# Nanobody recognition of a T9SS type A sorting domain

The target was the T9SS type A sorting domain-containing protein of Salegentibacter sp. BLCTC.

Target sequence: KSSLNVSLAPNPVNSGGTMELLTDFPEEELETMHLSIHNLNGGLIQQMKSNSKSTNITLPYNLEIGVYILKIETKSIYKSLKFIVK

Starting nanobody, numbered sequentially rather than by an antibody scheme: EVQLVESGGGVVQPGGSLRLSCAASGSISSNSAMAWYRQAPGKQRELVALIYNGESYYSADSVKGRFTISRVNAKDTVYLQMNSLRPEDTALYYCYMLNMTSSGESDYWGQGTLVTVSS

Predicted structure:
């Protein structure tokens, strides 16, 4: 059973704020889950690993206002979500 | 689905003014943000100004004091007033919307409107 559901809240989020990523990924995919945040031009902002269906992501305090992309990658799953830092 | 239509671009001399408009139509969320981005030849796309629910206005340092973003929610239209234009403001200007709902997000780009500042 392939599951591709993800959600990220809050959106918008304040600079320095914390977002919660929720997934319904199978446990075997979660074991290799890598998260990265990029600006719209592809510049890397931060990255982290997680092995949980619920992950808290805390943003840098000085992050510029704008649109960003959360990339979610596992062994076989690739998803991305856009969010606004305000 | 949302469609964004920009207008107001054109050719103007340095020191001149232009007003860009972006009309949004379709299924627009009450929790939406709108922005202007621009991309000059050979450069990366950059955020010019952003407005969200009448709060959290942003203008890039390169345009502060010269460009003003405003939004008329009843018309689902955002404007960019551009004053004291300079040759470095020459770019394709894109309207952008991020619709945010409890179940996810969708983003939309306009086709762009060209602004050329030349003497």
């Amino acid at each position: 059973k392939s599951s591709l559901n993800v959600s990220l809240a809050p959106n918008p989020v304040n600079s320095g704020g914390t977002m919660e990523l929720l997934t319904d990924f199978p446990e075997e995919e979660l074991e290799t889950m890598h998260l990265s945040i990029h600006n719209l031009n592809g510049g890397l902002i931060q990255q982290m690993k997680s092995n949980s269906k619920s992950t808290n992501i805390t943003l840098p305090y000085n992050l510029e206002i704008g649109v960003y992309i959360l990339k979610i990658e596992t062994k076989s799953i690739y998803k991305s979500l856009k969010f606004i830092v305000k | 689905e949302v469609q964004l239509v920009e207008s107001g671009g054109g050719v103007v001399q340095p020191g001149g003014s232009l007003r860009l408009s972006c009309a949004a139509s379709g299924s627009i969320s009450s929790n939406s943000a709108m922005a202007w981005y621009r991309q000059a030849p050979g450069k990366q796309r950059e955020l010019v100004a952003l407005i969200y629910n009448g709060e959290s206005y942003y203008s890039a340092d390169s345009v502060k004091g010269r460009f003003t973003i405003s939004r008329v929610n009843a018309k689902d239209t955002v404007y960019l007033q551009m004053n004291s234009l300079r040759p470095e403001d020459t770019a394709l200007y894109y309207c952008y919307m991020l619709n945010m709902t409890s179940s996810g997000e969708s983003d939309y780009w306009g086709q762009g409107t060209l602004v050329t500042v030349s003497s």

Nothing was measured in the laboratory: all structures and effects on binding are a model's predictions.

## Glu105→Gln

In the binder's CDR3, Glu105 lay against target Lys82 and hydrogen-bonded to its backbone. Mutation to glutamine brought a large predicted gain, and this variant became the parent sequence.

Gln105 kept both interactions and also reached target Leu81. Elsewhere, binder Ala33 and Leu50 met target Ile84 and binder Leu47 met target Gly66, while binder Leu98 and Met100 lost contacts. The gain may have reflected this broader reseating more than the amide itself.

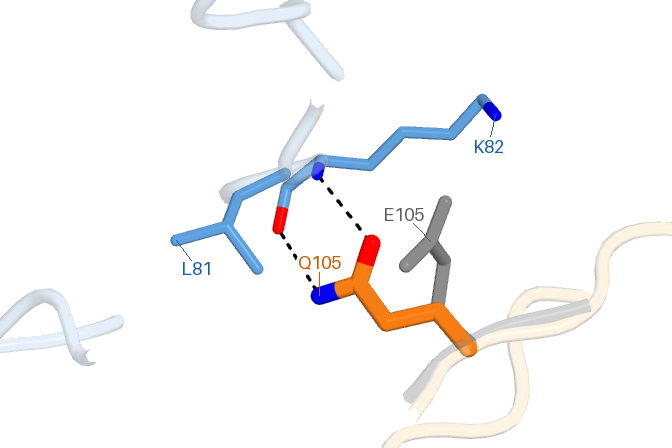
Glu105→Gln near target Leu81 and Lys82, with the old binder laid onto the new pose; the old side chain is gray, the new one orange and target residues blue. Dashes in these pictures mark polar contacts in a single prediction; some don't hold up in repeat predictions, and the text doesn't count them.

## Ser102→Tyr

Ser102, also in CDR3, had no consistent contact with the target. With tyrosine there, predicted affinity held level and the parent was kept. The ring found no partner either, suggesting that this position lay outside the interface.

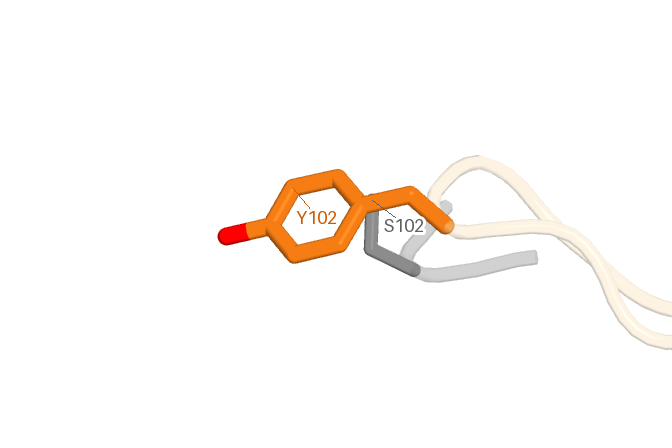
Ser102→Tyr, with no target residue close enough to draw.

## Tyr96→Leu

Tyr96, at the base of CDR3, rested against target Leu40 and Val67. The leucine variant was far less likely to bind, by the model, and was discarded. No reliable complex emerged. Although hydrophobic, leucine probably lacked the reach and flat face needed to cover these two aliphatic side chains.

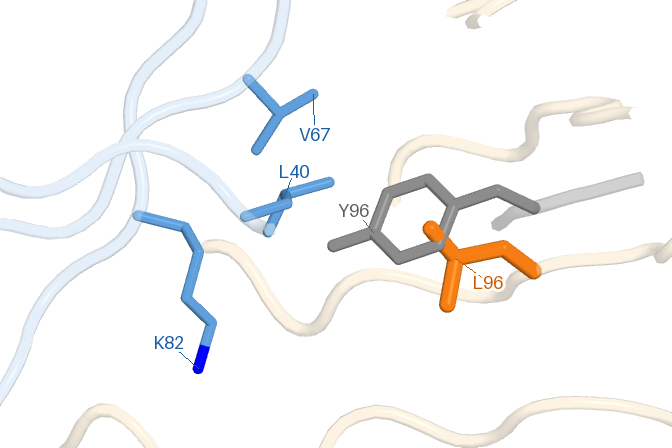
Tyr96→Leu, with target Leu40, Val67 and Lys82.

## Tyr52→Asp

In CDR2, Tyr52 touched target Pro12 and Ile84. Aspartate made no appreciable difference to predicted binding and was not adopted.

Asp52 retained only the Ile84 contact. Binder Tyr57 gained contacts with target Ile65 and Lys86, possibly offsetting losses that included the one between binder Gln105 and target Leu81.

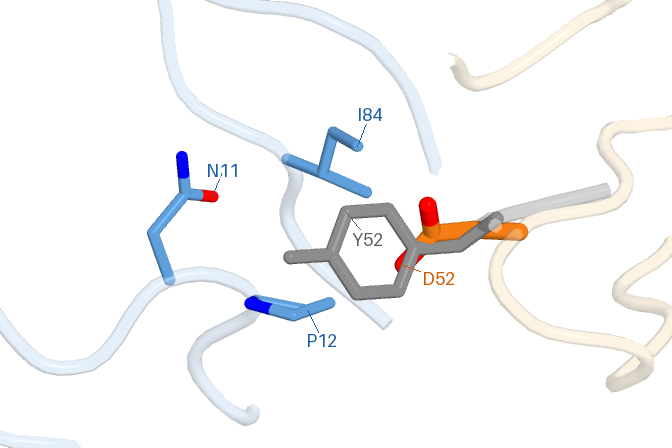
Tyr52→Asp, with target Asn11, Pro12 and Ile84.

## Tyr96→Ser

Serine replaced the binder's ring that spanned target Leu40 and Val67. Predicted affinity fell steeply, so the parent stood.

Ser96 made no lasting contact, and the binder shifted on the target. Its framework residue Tyr37 lost both its contact with target Leu40 and its hydrogen bond to the Val67 backbone. Tyr96 thus seemed to hold a neighboring part of the interface in place as well.

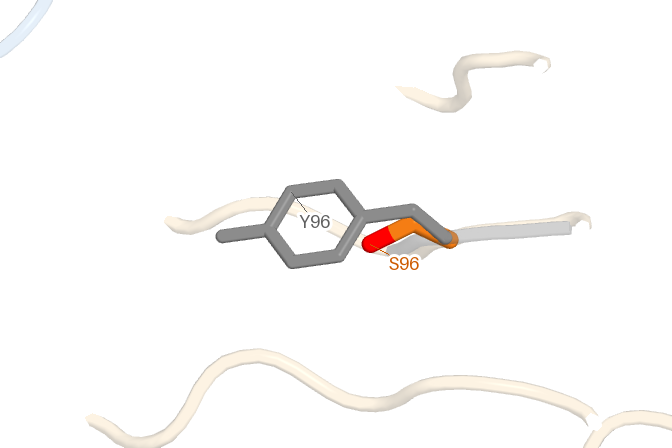
Tyr96→Ser, with the old binder laid onto the new pose and no target residue near enough to draw.

## Asn53→Arg and Asn99→Gln

Neither Asn53 in CDR2 nor Asn99 in CDR3 regularly touched the target. The predicted effect of mutating both was neutral, and neither change was retained. The longer side chains also failed to engage, which probably explained the indifference.

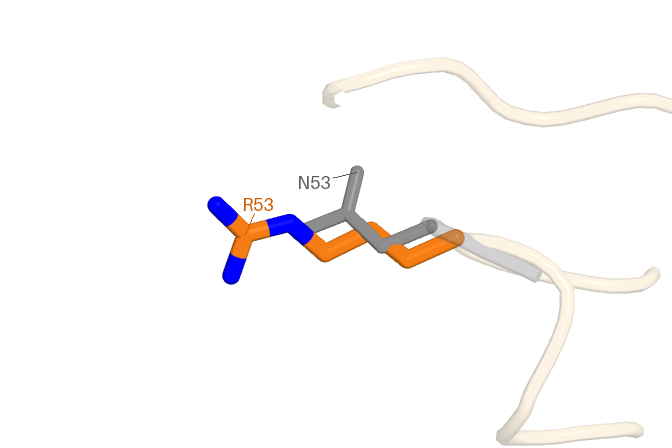
Asn53→Arg, with no target residue within drawing range.

## Gln105→Ser

Binder Gln105 ran along target Leu81 and Lys82 and hydrogen-bonded to the Lys82 backbone. Shortening it to serine caused a large predicted loss, and glutamine stayed.

The hydrogen bond survived, but the close fit against both residues did not, and binder Leu47 left target Gly66. The bond alone was apparently insufficient without a longer side chain lying along this target strand.

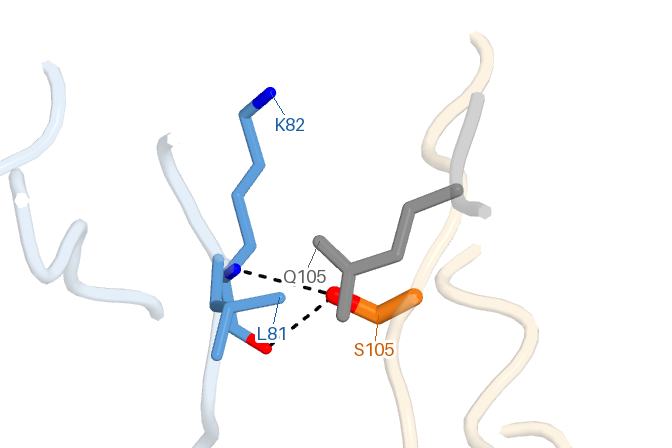
Gln105→Ser beside target Leu81 and Lys82.

## Leu50→Arg and Tyr96→Leu

Leu50 in CDR2 contacted target Ile84, while binder Tyr96 covered target Leu40 and Val67. The predicted effect of the pair was strongly negative, and both were dropped. The model could not place the binder with confidence. Because Tyr96→Leu had done as much alone, the variant revealed little about arginine at position 50.

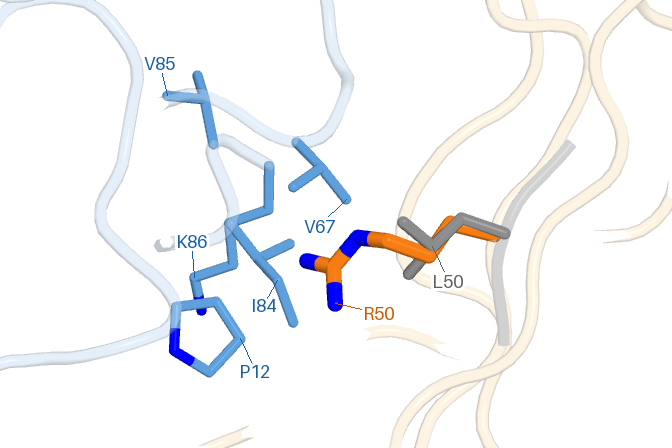
Leu50→Arg, laid onto the parent's pose, with target Pro12, Val67, Ile84, Val85 and Lys86.

## Tyr58→Glu and Met100→Tyr

Tyr58 in CDR2 lay against target Ile65 and Lys86, whereas Met100 in CDR3 only grazed target Asn11, Lys82 and Ile84. This double variant was more likely to bind, by the model, and became the new parent sequence.

Tyr100 hydrogen-bonded to target Asn11 and to the Lys82 backbone. Glu58 merely brushed Ile65, but binder Tyr57 took over the contacts with Ile65 and Lys86. The new hydrogen bonds were a plausible source of the gain, although neither mutation was tested alone.

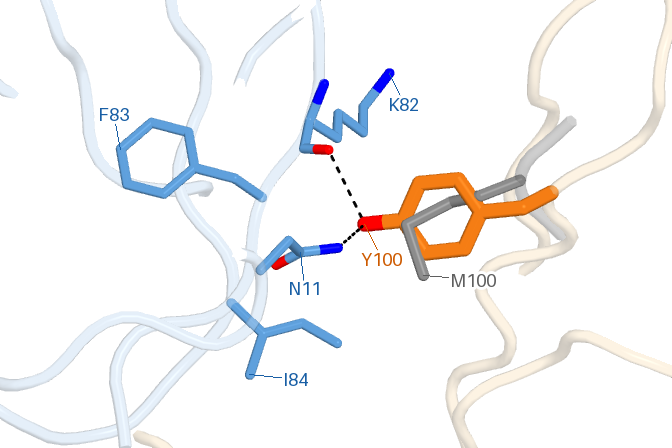
Met100→Tyr, with target Asn11, Lys82, Phe83 and Ile84.

## Tyr52→Leu

In the new parent, binder Tyr52 still bridged target Pro12 and Ile84. Leucine lowered predicted affinity and was set aside.

Leu52 held only Pro12. Binder Leu98 and Tyr100 picked up Ile84, but Tyr100 lost its bond to the target Lys82 backbone. Since the tolerated aspartate had kept Ile84, that may have been the more useful contact for position 52, though the parents differed.

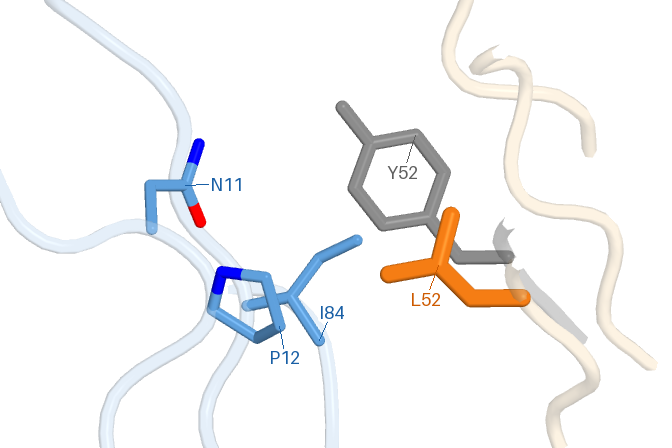
Tyr52→Leu near target Asn11, Pro12 and Ile84.

## Tyr52→Pro

Proline was next to replace the binder's ring on target Pro12 and Ile84. The result was a predicted loss, leaving the parent in place.

Like leucine, Pro52 touched only Pro12, and binder Tyr100 again lost its backbone hydrogen bond. Binder Tyr57 also left target Ile65 and Lys86, perhaps because proline constrained the CDR2 backbone.

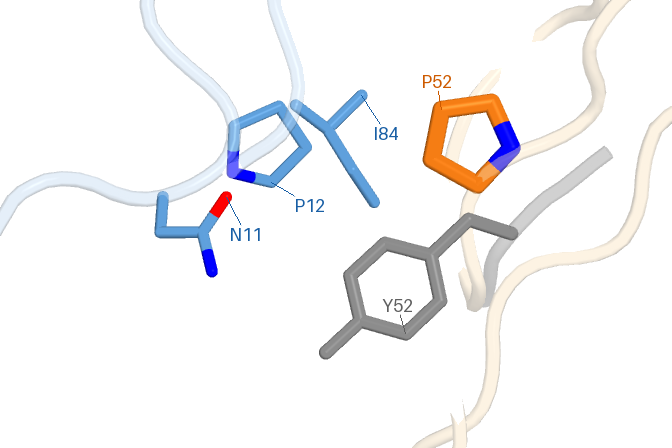
Tyr52→Pro, with target Asn11, Pro12 and Ile84.

## Gln105→Glu

This mutation restored the binder's original residue at the position contacting target Leu81 and Lys82. Predicted affinity was essentially unchanged, and the parent kept glutamine.

Glu105 now made the same contacts as glutamine, including Leu81 and the backbone hydrogen bond. In this background, length apparently mattered more than charge. The first variant's large predicted gain therefore seemed to depend on the surrounding sequence.

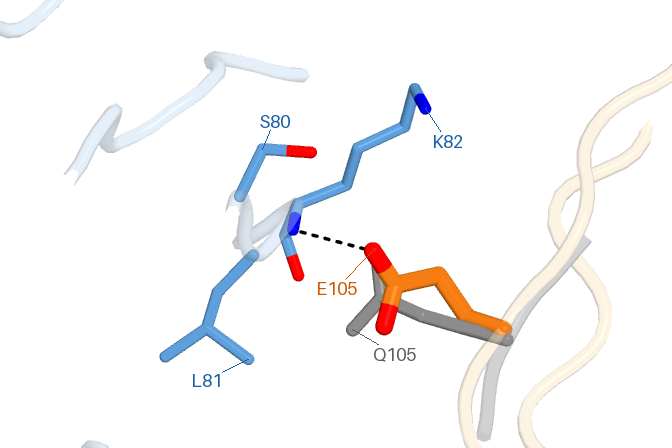
Gln105→Glu alongside target Ser80, Leu81 and Lys82.

## Leu50→Val

Binder Leu50 leaned on target Ile84. With valine, one carbon smaller, the predicted effect was negative, and leucine was retained.

Val50 no longer held the target, probably for lack of reach. Binder Glu58 displaced Tyr57 at target Ile65 and Lys86, and binder Tyr100 lost its bond to the Lys82 backbone, so the consequences appeared to spread beyond one contact.

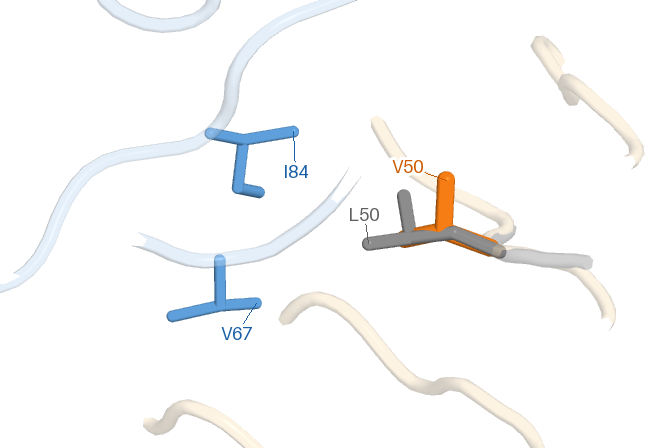
Leu50→Val, with target Val67 and Ile84.

## Glu58→Ile

Binder Glu58 had only a marginal contact with target Ile65. By the model, the isoleucine variant was about as likely to bind, and the parent remained. Ile58 was equally peripheral, suggesting that neither charge nor hydrophobicity counted for much here.

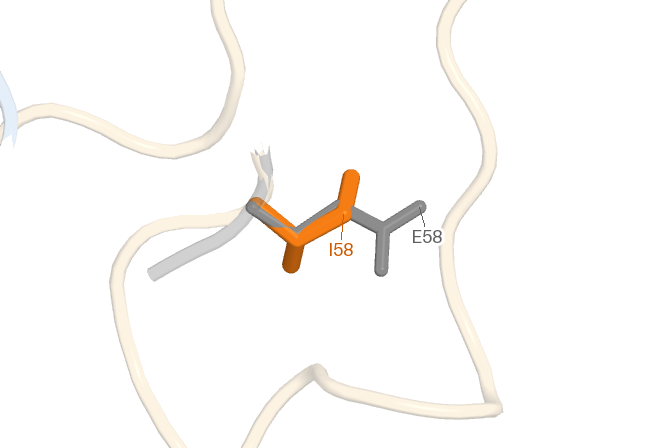
Glu58→Ile, with no target residue close enough to show.

## Tyr100→Arg and Asp107→Ser

Binder Tyr100 hydrogen-bonded to target Asn11 and the Lys82 backbone, while Asp107 in CDR3 lay against Lys82 and formed a salt bridge with it. Predicted affinity dropped sharply when both were mutated, and the variant was rejected.

No trustworthy pose was found. Removing an acid and adding a base near the target's lysine could have been unfavorable, as could losing the tyrosine, but these effects could not be separated.

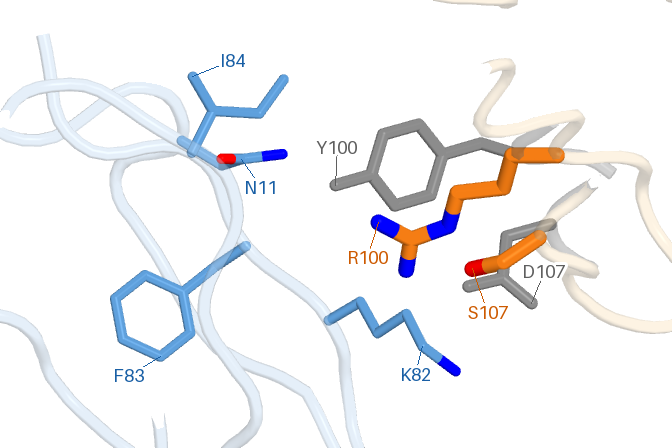
Tyr100→Arg and Asp107→Ser, laid onto the parent's pose, with target Asn11, Lys82, Phe83 and Ile84.

## Tyr96→Pro

Binder Tyr96, still seated on target Leu40 and Val67, was changed to proline. A large predicted loss ruled the variant out. Its binding mode was unresolved. Besides removing the aromatic ring, proline may have disturbed the strand leading into CDR3, since it cannot donate a backbone hydrogen bond.

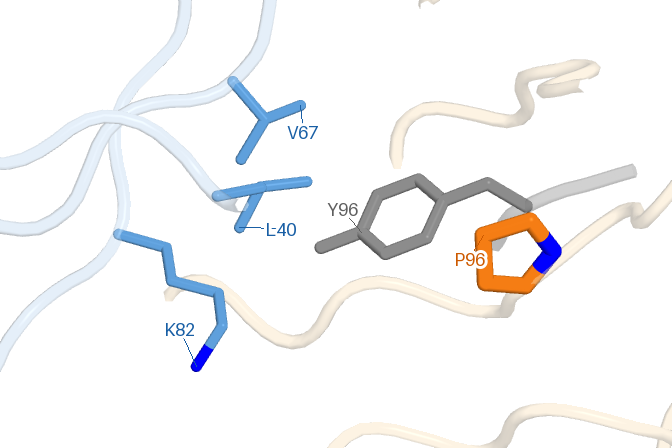
Tyr96→Pro, with target Leu40, Val67 and Lys82.

## Leu50→Glu

Glutamate replaced the binder's leucine that touched target Ile84. The model rated this variant much less likely to bind, and it was not kept. No convincing complex formed. Burying a carboxylate against a nonpolar surface would be costly, which could explain why glutamate fared worse than valine.

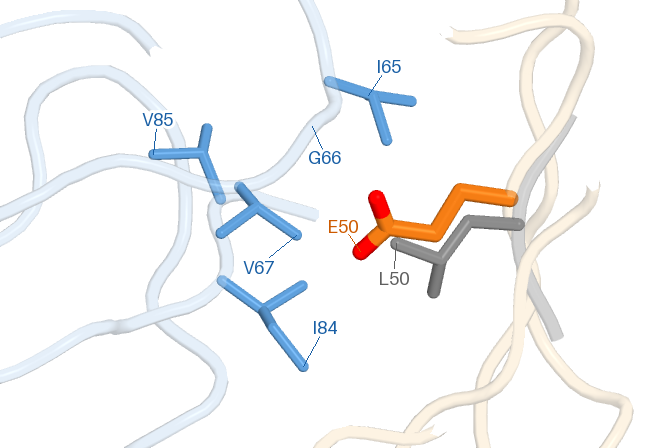
Leu50→Glu, with target Ile65, Gly66, Val67, Ile84 and Val85.

## Tyr96→Val

Valine took the place of binder Tyr96 over target Leu40 and Val67. The predicted effect was heavily negative, so tyrosine stayed. The model settled on no dependable pose. As with leucine, a smaller aliphatic group seemed unable to substitute for the ring.

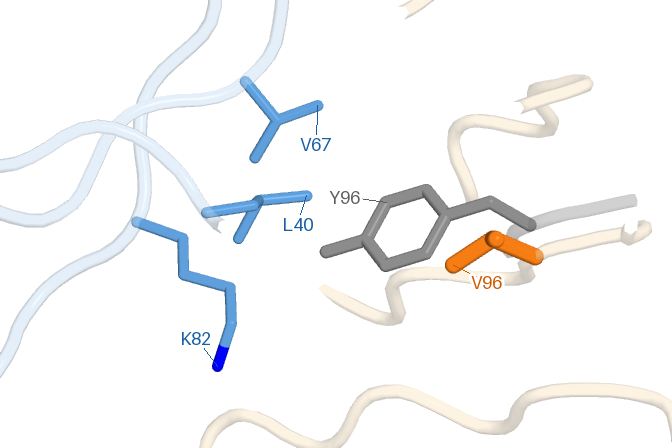
Tyr96→Val near target Leu40, Val67 and Lys82.

## Leu98→Pro and Asp107→Arg

Both CDR3 residues touched target Lys82, Leu98 through nonpolar contact and Asp107 also through its salt bridge. Together the mutations produced a large predicted loss and were discarded.

The binder's position became uncertain. Arginine may have repelled the lysine, and proline may have distorted the loop; either could have been responsible.

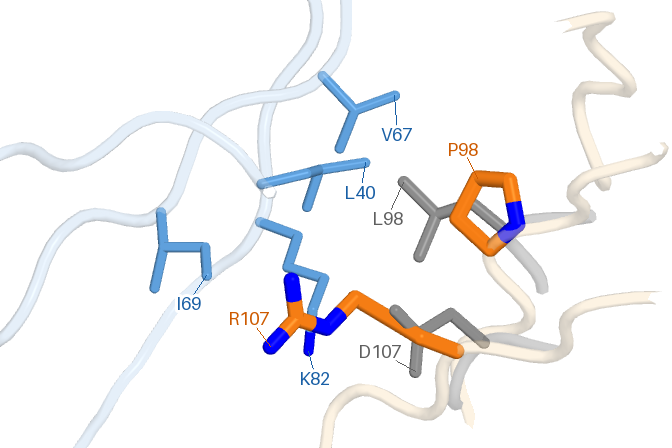
Leu98→Pro and Asp107→Arg, laid onto the parent's pose, with target Leu40, Val67, Ile69 and Lys82.

## The best design

The best design carried Tyr58→Glu, Met100→Tyr and Glu105→Gln. It had a confidently modelled interface and was far more likely to bind than the starting nanobody, by the model.

Final sequence: EVQLVESGGGVVQPGGSLRLSCAASGSISSNSAMAWYRQAPGKQRELVALIYNGESYESADSVKGRFTISRVNAKDTVYLQMNSLRPEDTALYYCYMLNYTSSGQSDYWGQGTLVTVSS

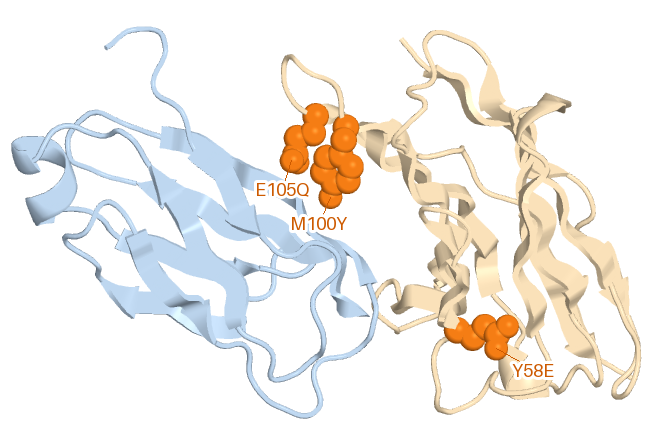
The final complex, with the target pale blue, the binder pale orange and side chains that differ from the start as orange spheres.

## What the target wants from a binder

The predictions favored a large aromatic side chain over target Leu40 and Val67. Binder Tyr96 filled that role, and leucine, valine, serine and proline all brought large predicted losses. Framework residues Tyr37 and Trp109 shared this patch, while Gln44 and Arg45 met target Asn41, though none was varied.

At target Ile84, the predictions favored a nonpolar residue with leucine's reach at binder position 50, and disfavored a shorter or acidic one. At position 52, tyrosine covered both Ile84 and Pro12. Aspartate was tolerated in an earlier parent, whereas leucine and proline lowered predicted affinity.

Around target Lys82, the favored arrangement was a long polar side chain at binder position 105, glutamine or, in the final background, glutamate, but not serine. It was joined by Leu98, the Asp107 salt bridge and Tyr100, which also reached target Asn11. These three were changed only in pairs, so their separate contributions remained uncertain, but both pairs that removed the acid and introduced arginine were strongly disfavored.

Binder Tyr57 covered target Ile65 and Lys86, leaving position 58 seemingly permissive. The mutations tried at positions 53, 99 and 102, which lacked stable target contacts, offered no predicted benefit.